# Editing a minibinder against the copper chaperone PCu(A)C

A methionine on a target strand meets the starting binder in two ways: its side chain offers a nonpolar surface, and its backbone offers hydrogen bonding. The target is the copper chaperone PCu(A)C from Alphaproteobacteria, and its partner is a 73-residue minibinder. All structures here are computed models, and all binding outcomes are predictions drawn from them.

Target sequence: MRTIRLIWMLLITFLGSSAWAGEAIRVEDPWVRAAPPSVHVLAAYMGIENKGSSAVSLTGIQSPDFAKVELHETVMTDDMATMVPRDSLPIDAGGKLELKPGGNHIMLIDPKKPVTEGGTIPLTLTFSDGSRVDVQAAVRKAGEMNDHHGMH

Starting binder: MSEIYKILKSAAELFAKDFGVDIISYMDEGGAEYSPEADEYYLPARAKNKKGIYIMKARLSDKGMEIELKKIQ

Backbone model:
Amino acid sequence: MRTIRLIWMLLITFLGSSAWAGEAIRVEDPWVRAAPPSVHVLAAYMGIENKGSSAVSLTGIQSPDFAKVELHETVMTDDMATMVPRDSLPIDAGGKLELKPGGNHIMLIDPKKPVTEGGTIPLTLTFSDGSRVDVQAAVRKAGEMNDHHGMH
Amino acid sequence: MSEIYKILKSAAELFAKDFGVDIISYMDEGGAEYSPEADEYYLPARAKNKKGIYIMKARLSDKGMEIELKKIQ
């Protein structure tokens, strides 16, 4: 009984220290829709939470699996939707940037290998504060993954 | 089919899927058009959904890919 309590106290101390070092930016649910080899342009979607006390911007995205990666903003007006490339997208302190079908997203151009359901796509995100986040985007079934209709 | 046309067409299809429109036809089948005034390649298409009829334009330049969807009916 005495040795068990000492082990628990030491474990709690180590976990507390590790938790503070790693969590200013959190990427949630990164995914890409599966596509046949004839598809040259895909998109990645995710949530990006800034848990920090200062605003940051998403400033770059890289993937070894694609020839080019672009960050896009979707701009809506009365009877028009426009998807435009951006150098960065801002994320307020304590805020979240949503990248979703029919909204802002990551464009993936010219896959170097098949993008098949059950696979993963490596993505490296870079931010204005110099931080870097590596994620594996899940490749999902082509189909009922998108329930958004963009134009109204 | 040129590499630029394949990229433009694939981008138009991605955008159509995300916005819930069906591409009816490409207005320049067999190739992308070049605009010397804007220094860009572009691919116009007609699209539709239950809300109406649209013109879609995919554009590729040194600034990257831009896509516009405009309701006309």

That methionine is target Met83. The binder faces the site with its first helix and its fifth strand, which pairs with the target backbone at Asp79, Ala81 and Met83. Each variant is made from, and compared with, the baseline, meaning the best design so far. Residues belong to the binder unless marked as the target's.

Variant 1. The edits are leucine 14 to alanine and aspartate 18 to glutamate, both in the helix. Leu14 rests against target Leu42 and Ala43, while Asp18 forms a salt bridge to target Arg33 and a hydrogen bond to target Tyr45. With these edits, predicted binding comes out far weaker than for the baseline. Ala14 only grazes target Val41, and Glu18 keeps the hydrogen bond but loses the salt bridge. Lost nonpolar bulk is a likely cause, though neither edit is isolated.

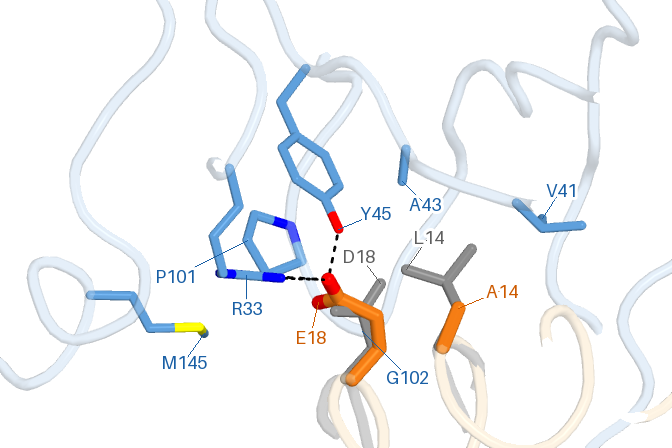
Leucine 14 to alanine and aspartate 18 to glutamate, with old side chains gray, new ones orange, and target residues, including Arg33, Val41, Ala43 and Tyr45, blue. Only one of the repeated predictions is pictured each time, with dashes for its possible hydrogen bonds; a bond that most other predictions lack is treated as absent in the text.

Variant 2. This variant changes lysine 6 to arginine, lysine 51 to histidine and glutamate 68 to aspartate. Helix residue Lys6 touches target His40, loop residue Lys51 has no lasting target contact, and strand residue Glu68 touches target Met80. Modelled engagement is comparable to the baseline's, and the edits are dropped. Arg6 keeps its neighbor, His51 finds none, and Asp68 adds target Thr82, so the interface changes little.

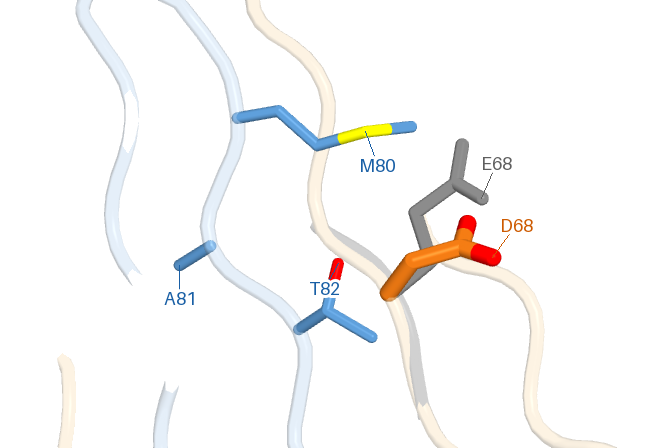
Glutamate 68 to aspartate, beside target Met80, Ala81 and Thr82.

Variant 3. The edits are leucine 14 to isoleucine and glutamate 68 to arginine. Leu14 lies against target Leu42 and Ala43, and Glu68 against target Met80. The predicted consequence for complex formation is a loss. Ile14 trades target Ala43 for target Val41, Arg68 stays on target Met80, and Ser10 loses its hydrogen bond to the target Val41 backbone. Isoleucine branches closer to the backbone and may seat the helix differently, though the charge reversal could also matter.

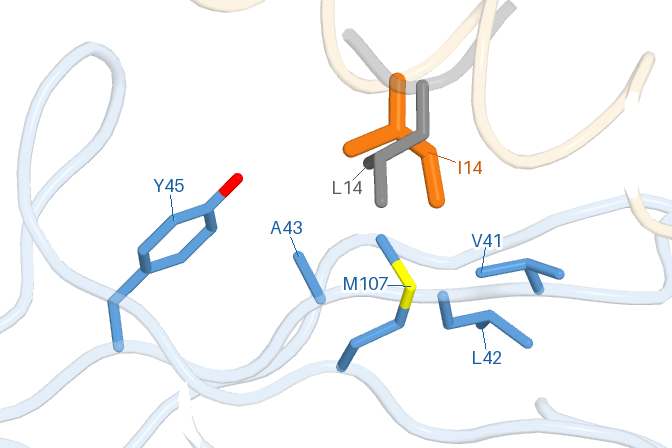
Leucine 14 to isoleucine, near target Val41, Leu42 and Ala43.

Variant 4. Here the edits are serine 10 to alanine and glutamate 68 to serine. Ser10, in the helix, hydrogen bonds to the backbone of target His40 and Val41, and Glu68 touches target Met80. Once edited, the binder is expected to grip more loosely than the baseline. Ala10 keeps its neighbors but has no hydroxyl to bond with them, and Ser68 only brushes the target. Either loss could be responsible.

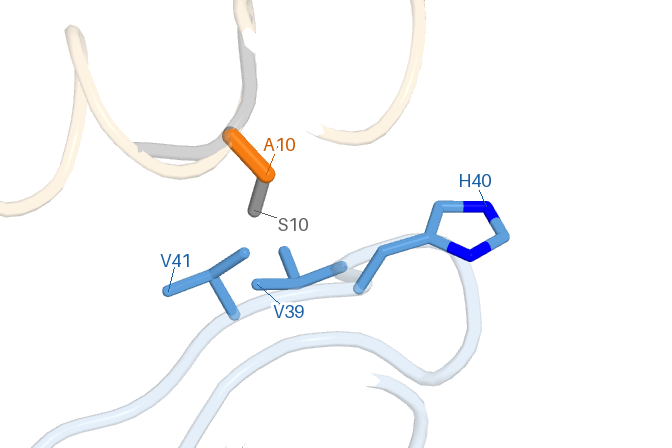
Serine 10 to alanine, beside target Val39, His40 and Val41.

Variant 5. This variant combines lysine 6 to leucine, lysine 17 to arginine and glutamate 68 to aspartate. The old residues touch target His40, Arg33 and Met80, respectively. Predicted affinity goes up, and this becomes the baseline. Those contacts persist, Arg17 still sits near a like charge, and Asp68 adds target Thr82. Since Asp68 does the same in variant 2 with no predicted gain, position 6 or 17 may matter, but the contacts do not show how.

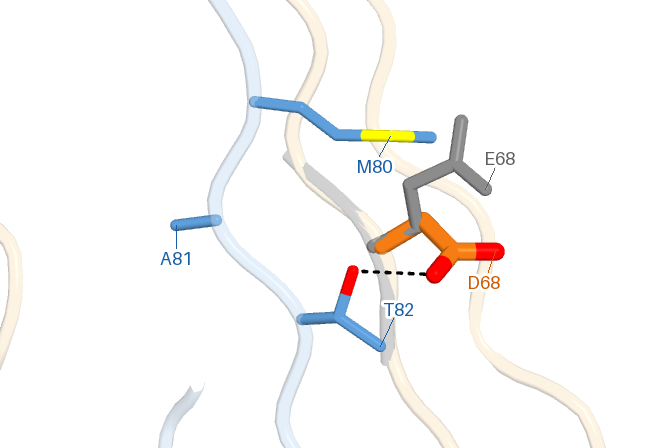
Glutamate 68 to aspartate, with target Met80, Ala81 and Thr82.

Variant 6. The edits are serine 35 to aspartate, in the second strand, and proline 36 to glutamate, in the adjoining loop. Neither old residue keeps contact with the target. The computed verdict is essentially unchanged binding, and the baseline stands. The new residues also stay clear of the target, which probably explains why their charge matters so little.

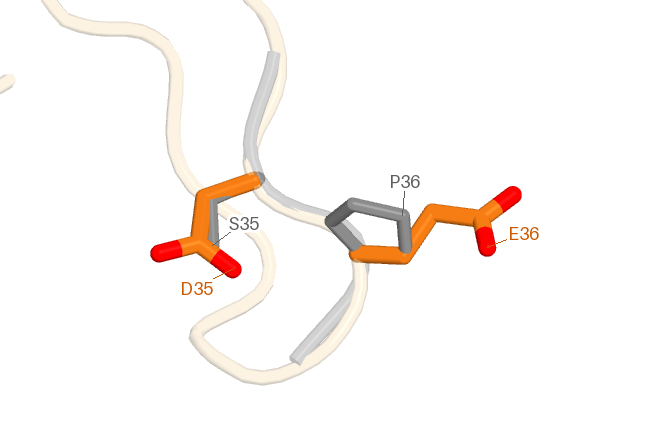
Serine 35 to aspartate and proline 36 to glutamate, with no target residue near enough to draw.

Variant 7. This variant changes phenylalanine 15 to methionine and methionine 65 to leucine. Phe15, in the helix, touches target Ala81 and Met83. Met65, in the fifth strand, touches target His72 and Met107, and its backbone hydrogen bonds to target Glu70 and His72. With both edits, predicted binding comes out stronger, making this the baseline. Met15 keeps the same partners, while Leu65 retains the hydrogen bonds and nestles against target Val41, Met107 and Ile109. Ile7 also gains target Val41, and Asp18 target Met83. A closer nonpolar fit is plausible, but neither edit can be credited alone.

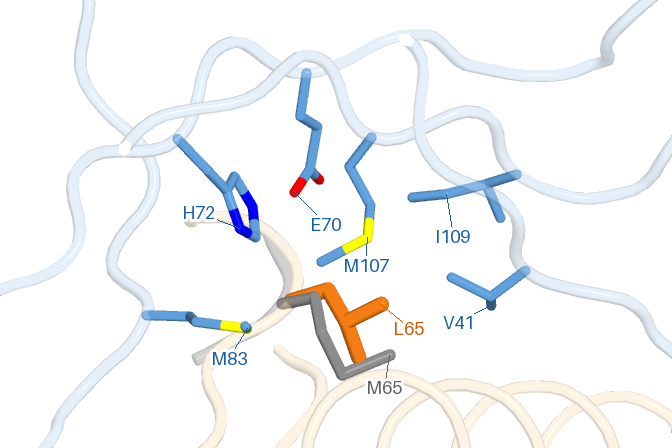
Methionine 65 to leucine, among target Val41, Glu70, His72, Met107 and Ile109.

Variant 8. The edits are methionine 15 to phenylalanine, isoleucine 67 to valine and aspartate 68 to glutamate. Met15 and Ile67 both touch target Met83, and Asp68 touches target Met80 and Thr82. Modelled engagement is reduced relative to the baseline. Phe15 gains target Thr82 as Glu68 loses it, Val67 preserves the strand pairing, and Asp18 no longer rests against target Met83 and Gly102. The altered shapes around target Met83 may fit less well together.

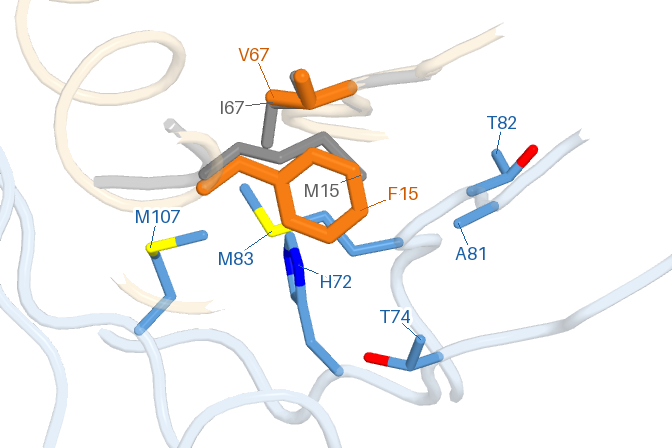
Methionine 15 to phenylalanine and isoleucine 67 to valine, near target Ala81, Thr82 and Met83.

Variant 9. Here the edits are aspartate 22 to glutamate and glutamate 66 to lysine. Asp22, in the first strand, has no stable target contact, while Glu66 lies against target Thr82 and Val84. The prediction shows no real difference in complex formation, so the baseline stays. Glu22 remains unengaged and Lys66 keeps the same neighbors, suggesting that this contact depends little on charge.

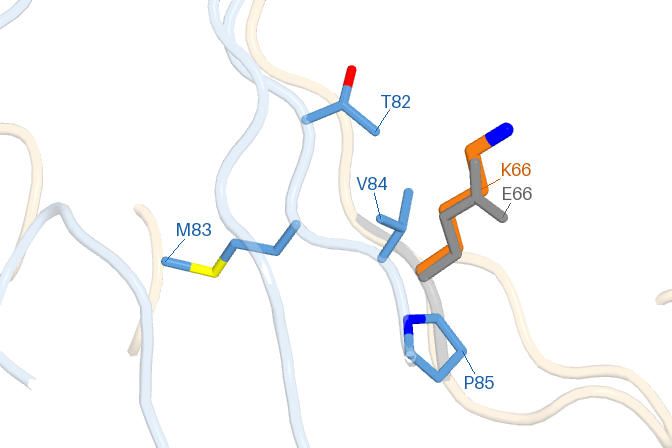
Glutamate 66 to lysine, beside target Thr82, Val84 and Pro85.

Variant 10. This variant combines phenylalanine 19 to glutamate, glycine 64 to histidine and aspartate 68 to leucine. Phe19 reaches from the helix to target Thr74, Met76, Ala81, Met83 and Gly102. Loop residue Gly64 skims the target, and Asp68 touches target Met80 and Thr82. The edited binder is expected to hold on more loosely. Glu19 retains only target Ala81, His64 meets target Pro85, and Leu68 loses target Thr82. Replacing a well-surrounded ring with a charge is the likeliest cost, although the other edits may contribute.

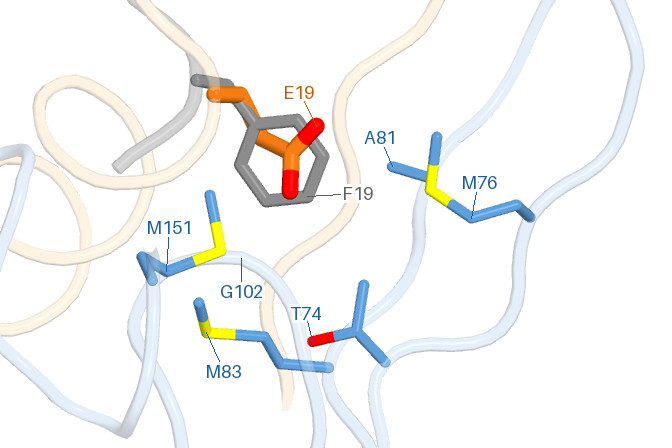
Phenylalanine 19 to glutamate, near target Thr74, Met76, Ala81 and Met83.

Variant 11. The edits are arginine 46 to glutamate and aspartate 68 to glutamate. Arg46, in the third strand, is off the interface, and Asp68 touches target Met80 and Thr82. Predicted affinity stays about the same, and neither edit is kept. Glu46 finds no partner, and Glu68 keeps only target Thr82. Asp18 loses the same contacts as in variant 8, so those losses alone probably do not explain that earlier decline.

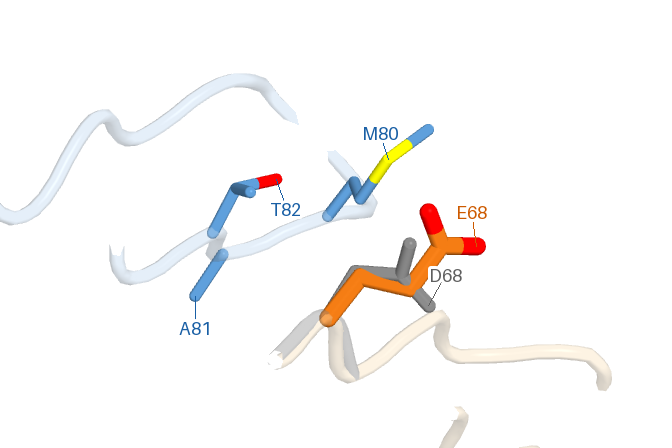
Aspartate 68 to glutamate, beside target Met80, Ala81 and Thr82.

Variant 12. This variant changes leucine 14 to lysine, leucine 69 to phenylalanine and lysine 71 to histidine. Leu14 now sits among target Leu42, Ala43, Met83 and Met107, while Leu69 and Lys71 pair with the target backbone at Ala81 and Asp79. The computed verdict is greatly reduced binding. The pairing survives, but Lys14 loses target Leu42 and Met83 while gaining target His105, and Phe19 loses target Thr74. The cost of placing a charge among nonpolar side chains is a likely explanation.

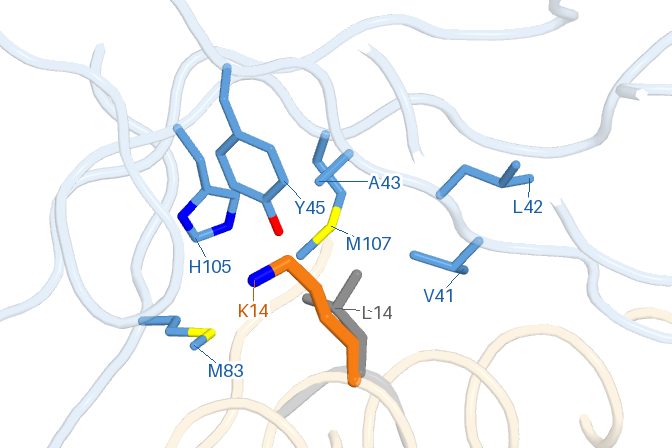
Leucine 14 to lysine, among target Leu42, Ala43, Met83, His105 and Met107.

Variant 13. The edits are isoleucine 7 to tryptophan, arginine 17 to glutamine and glutamate 66 to aspartate. Ile7 touches target Val41 and Ile109, Arg17 target Arg33, and Glu66 target Thr82 and Val84. With these edits, predicted binding comes out far weaker. Trp7 and Leu65 both lose target Val41, and Asp66 shifts to target Pro85. The bulky ring may disrupt the nonpolar cluster. Target Arg33 gains a hydrogen bond from Gln17 and a salt bridge from Asp18, which apparently cannot compensate.

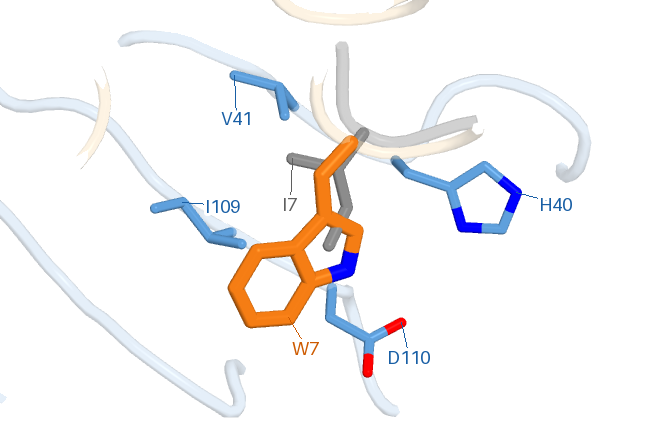
Isoleucine 7 to tryptophan, near target Val41, Ile109 and Asp110.

Variant 14. Here the edits are glutamate 3 to lysine, aspartate 18 to glutamate and lysine 50 to serine. Helix residue Glu3 hydrogen bonds to target His40 near the like charge of target Asp110. Asp18 touches target Met83, Pro101 and Gly102, and loop residue Lys50 is unengaged. Modelled engagement is comparable to that of the baseline, which stands. Lys3 forms a salt bridge with target Asp110, and Glu18 with target Arg33. Such pairs may barely repay the cost of displacing water.

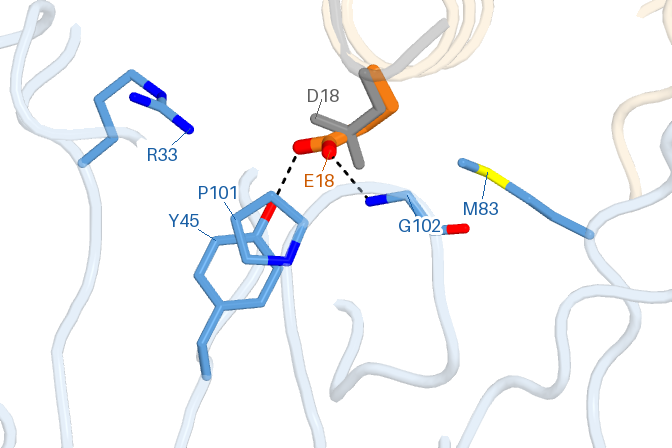
Aspartate 18 to glutamate, near target Arg33, Tyr45 and Pro101.

Variant 15. This variant combines glycine 64 to tryptophan, leucine 65 to glutamate and glutamate 66 to valine. Gly64 skims the target, Leu65 touches target Val41, Met107 and Ile109, and Glu66 touches target Thr82 and Val84. The predicted consequence for complex formation is a large loss. Glu65 keeps only target Met107 and loses the backbone hydrogen bonds to target Glu70 and His72, while Trp64 and Val66 meet target Pro85. Charge probably suits this nonpolar patch poorly, though three adjacent edits could also distort the strand.

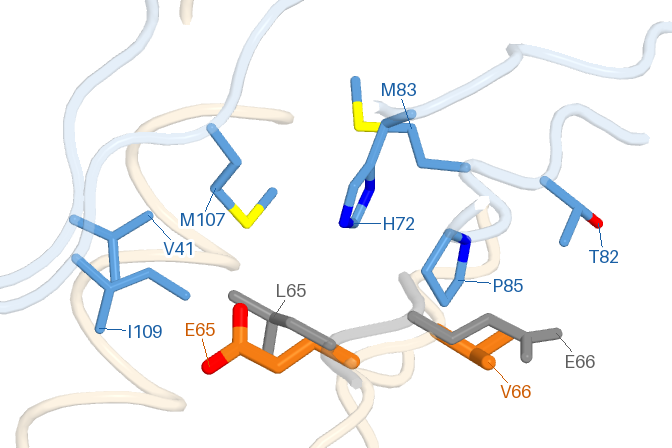
Leucine 65 to glutamate and glutamate 66 to valine, near target Val41, Pro85, Met107 and Ile109.

Variant 16. The edits are aspartate 18 to glutamate, lysine 50 to serine and aspartate 68 to glutamate. Asp18 hydrogen bonds to the target Gly102 backbone, Lys50 has no regular partner, and Asp68 touches target Met80 and Thr82. The binder is expected to grip about as tightly as before, so the baseline remains. Glu18 adds a hydrogen bond to target Tyr45, and Glu68 loses target Met80. Either acid seems acceptable at both positions, which points to Ala14 as the problem in variant 1.

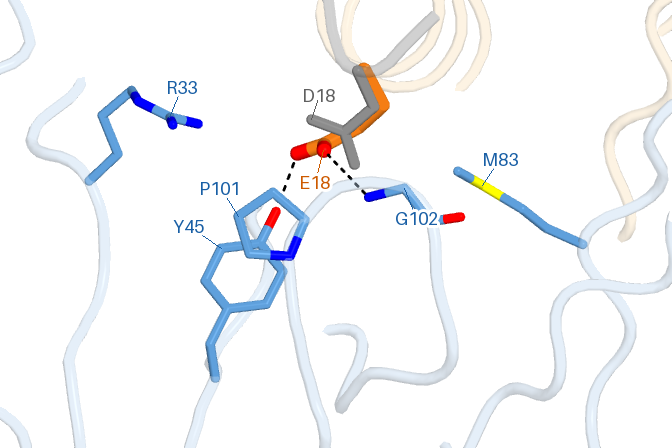
Aspartate 18 to glutamate, with target Tyr45, Met83, Pro101 and Gly102.

Variant 17. This variant changes glutamate 3 to methionine, leucine 69 to tyrosine and lysine 70 to methionine. Glu3 hydrogen bonds to target His40, Leu69 pairs with target Ala81, and Lys70 brushes target Asp79 and Met80. Predicted affinity goes down. Met3 touches target His40 without the hydrogen bond, Tyr69 keeps the pairing, Met70 remains marginal, and Asp68 loses target Met80. These small shifts identify no clear cause.

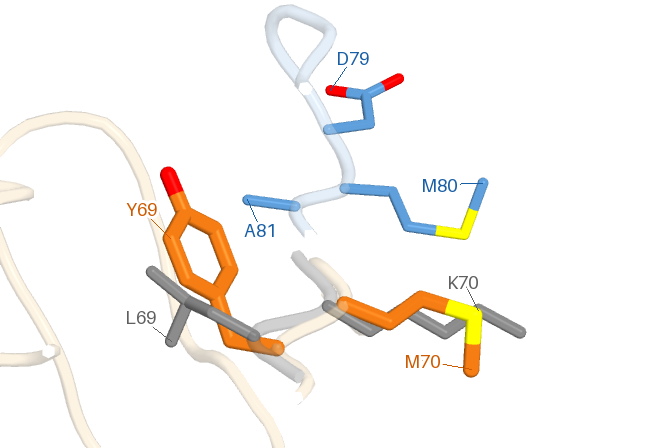
Leucine 69 to tyrosine and lysine 70 to methionine, beside target Asp79, Met80 and Ala81.

The best design overall is variant 7, which has a confidently modelled interface and is predicted to bind far better than the start. It carries Leu6, Arg17 and Asp68 from variant 5, plus Met15 and Leu65.

Final binder: MSEIYLILKSAAELMARDFGVDIISYMDEGGAEYSPEADEYYLPARAKNKKGIYIMKARLSDKGLEIDLKKIQ

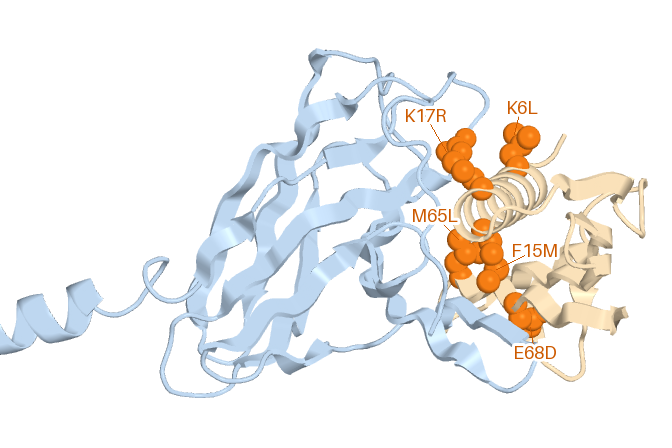
The whole final complex, with the target pale blue, the binder pale orange, and side chains that differ from the start as orange spheres.

The predictions favor a binder that combines strand pairing with well-fitted nonpolar side chains. Positions 67, 69 and 71 pair with the target backbone at Met83, Ala81 and Asp79. The side chains that appear to carry the interface are Leu14 and Phe19 around target Met83, joined there by Met15 and Ile67, and Ile7 and Leu65 against target Val41 and Ile109. A small hydrogen bond donor seems to suit position 10. Either acid serves at 18 and 68, and a long side chain of either charge at 66.

Because every variant combines edits, the cautions are inferences too. The predictions disfavor charge at 14, 19 or 65, a smaller or beta-branched residue at 14, and a bulky ring at 7 or possibly 69. Extra salt bridges and edits away from the interface bring no evident predicted gain.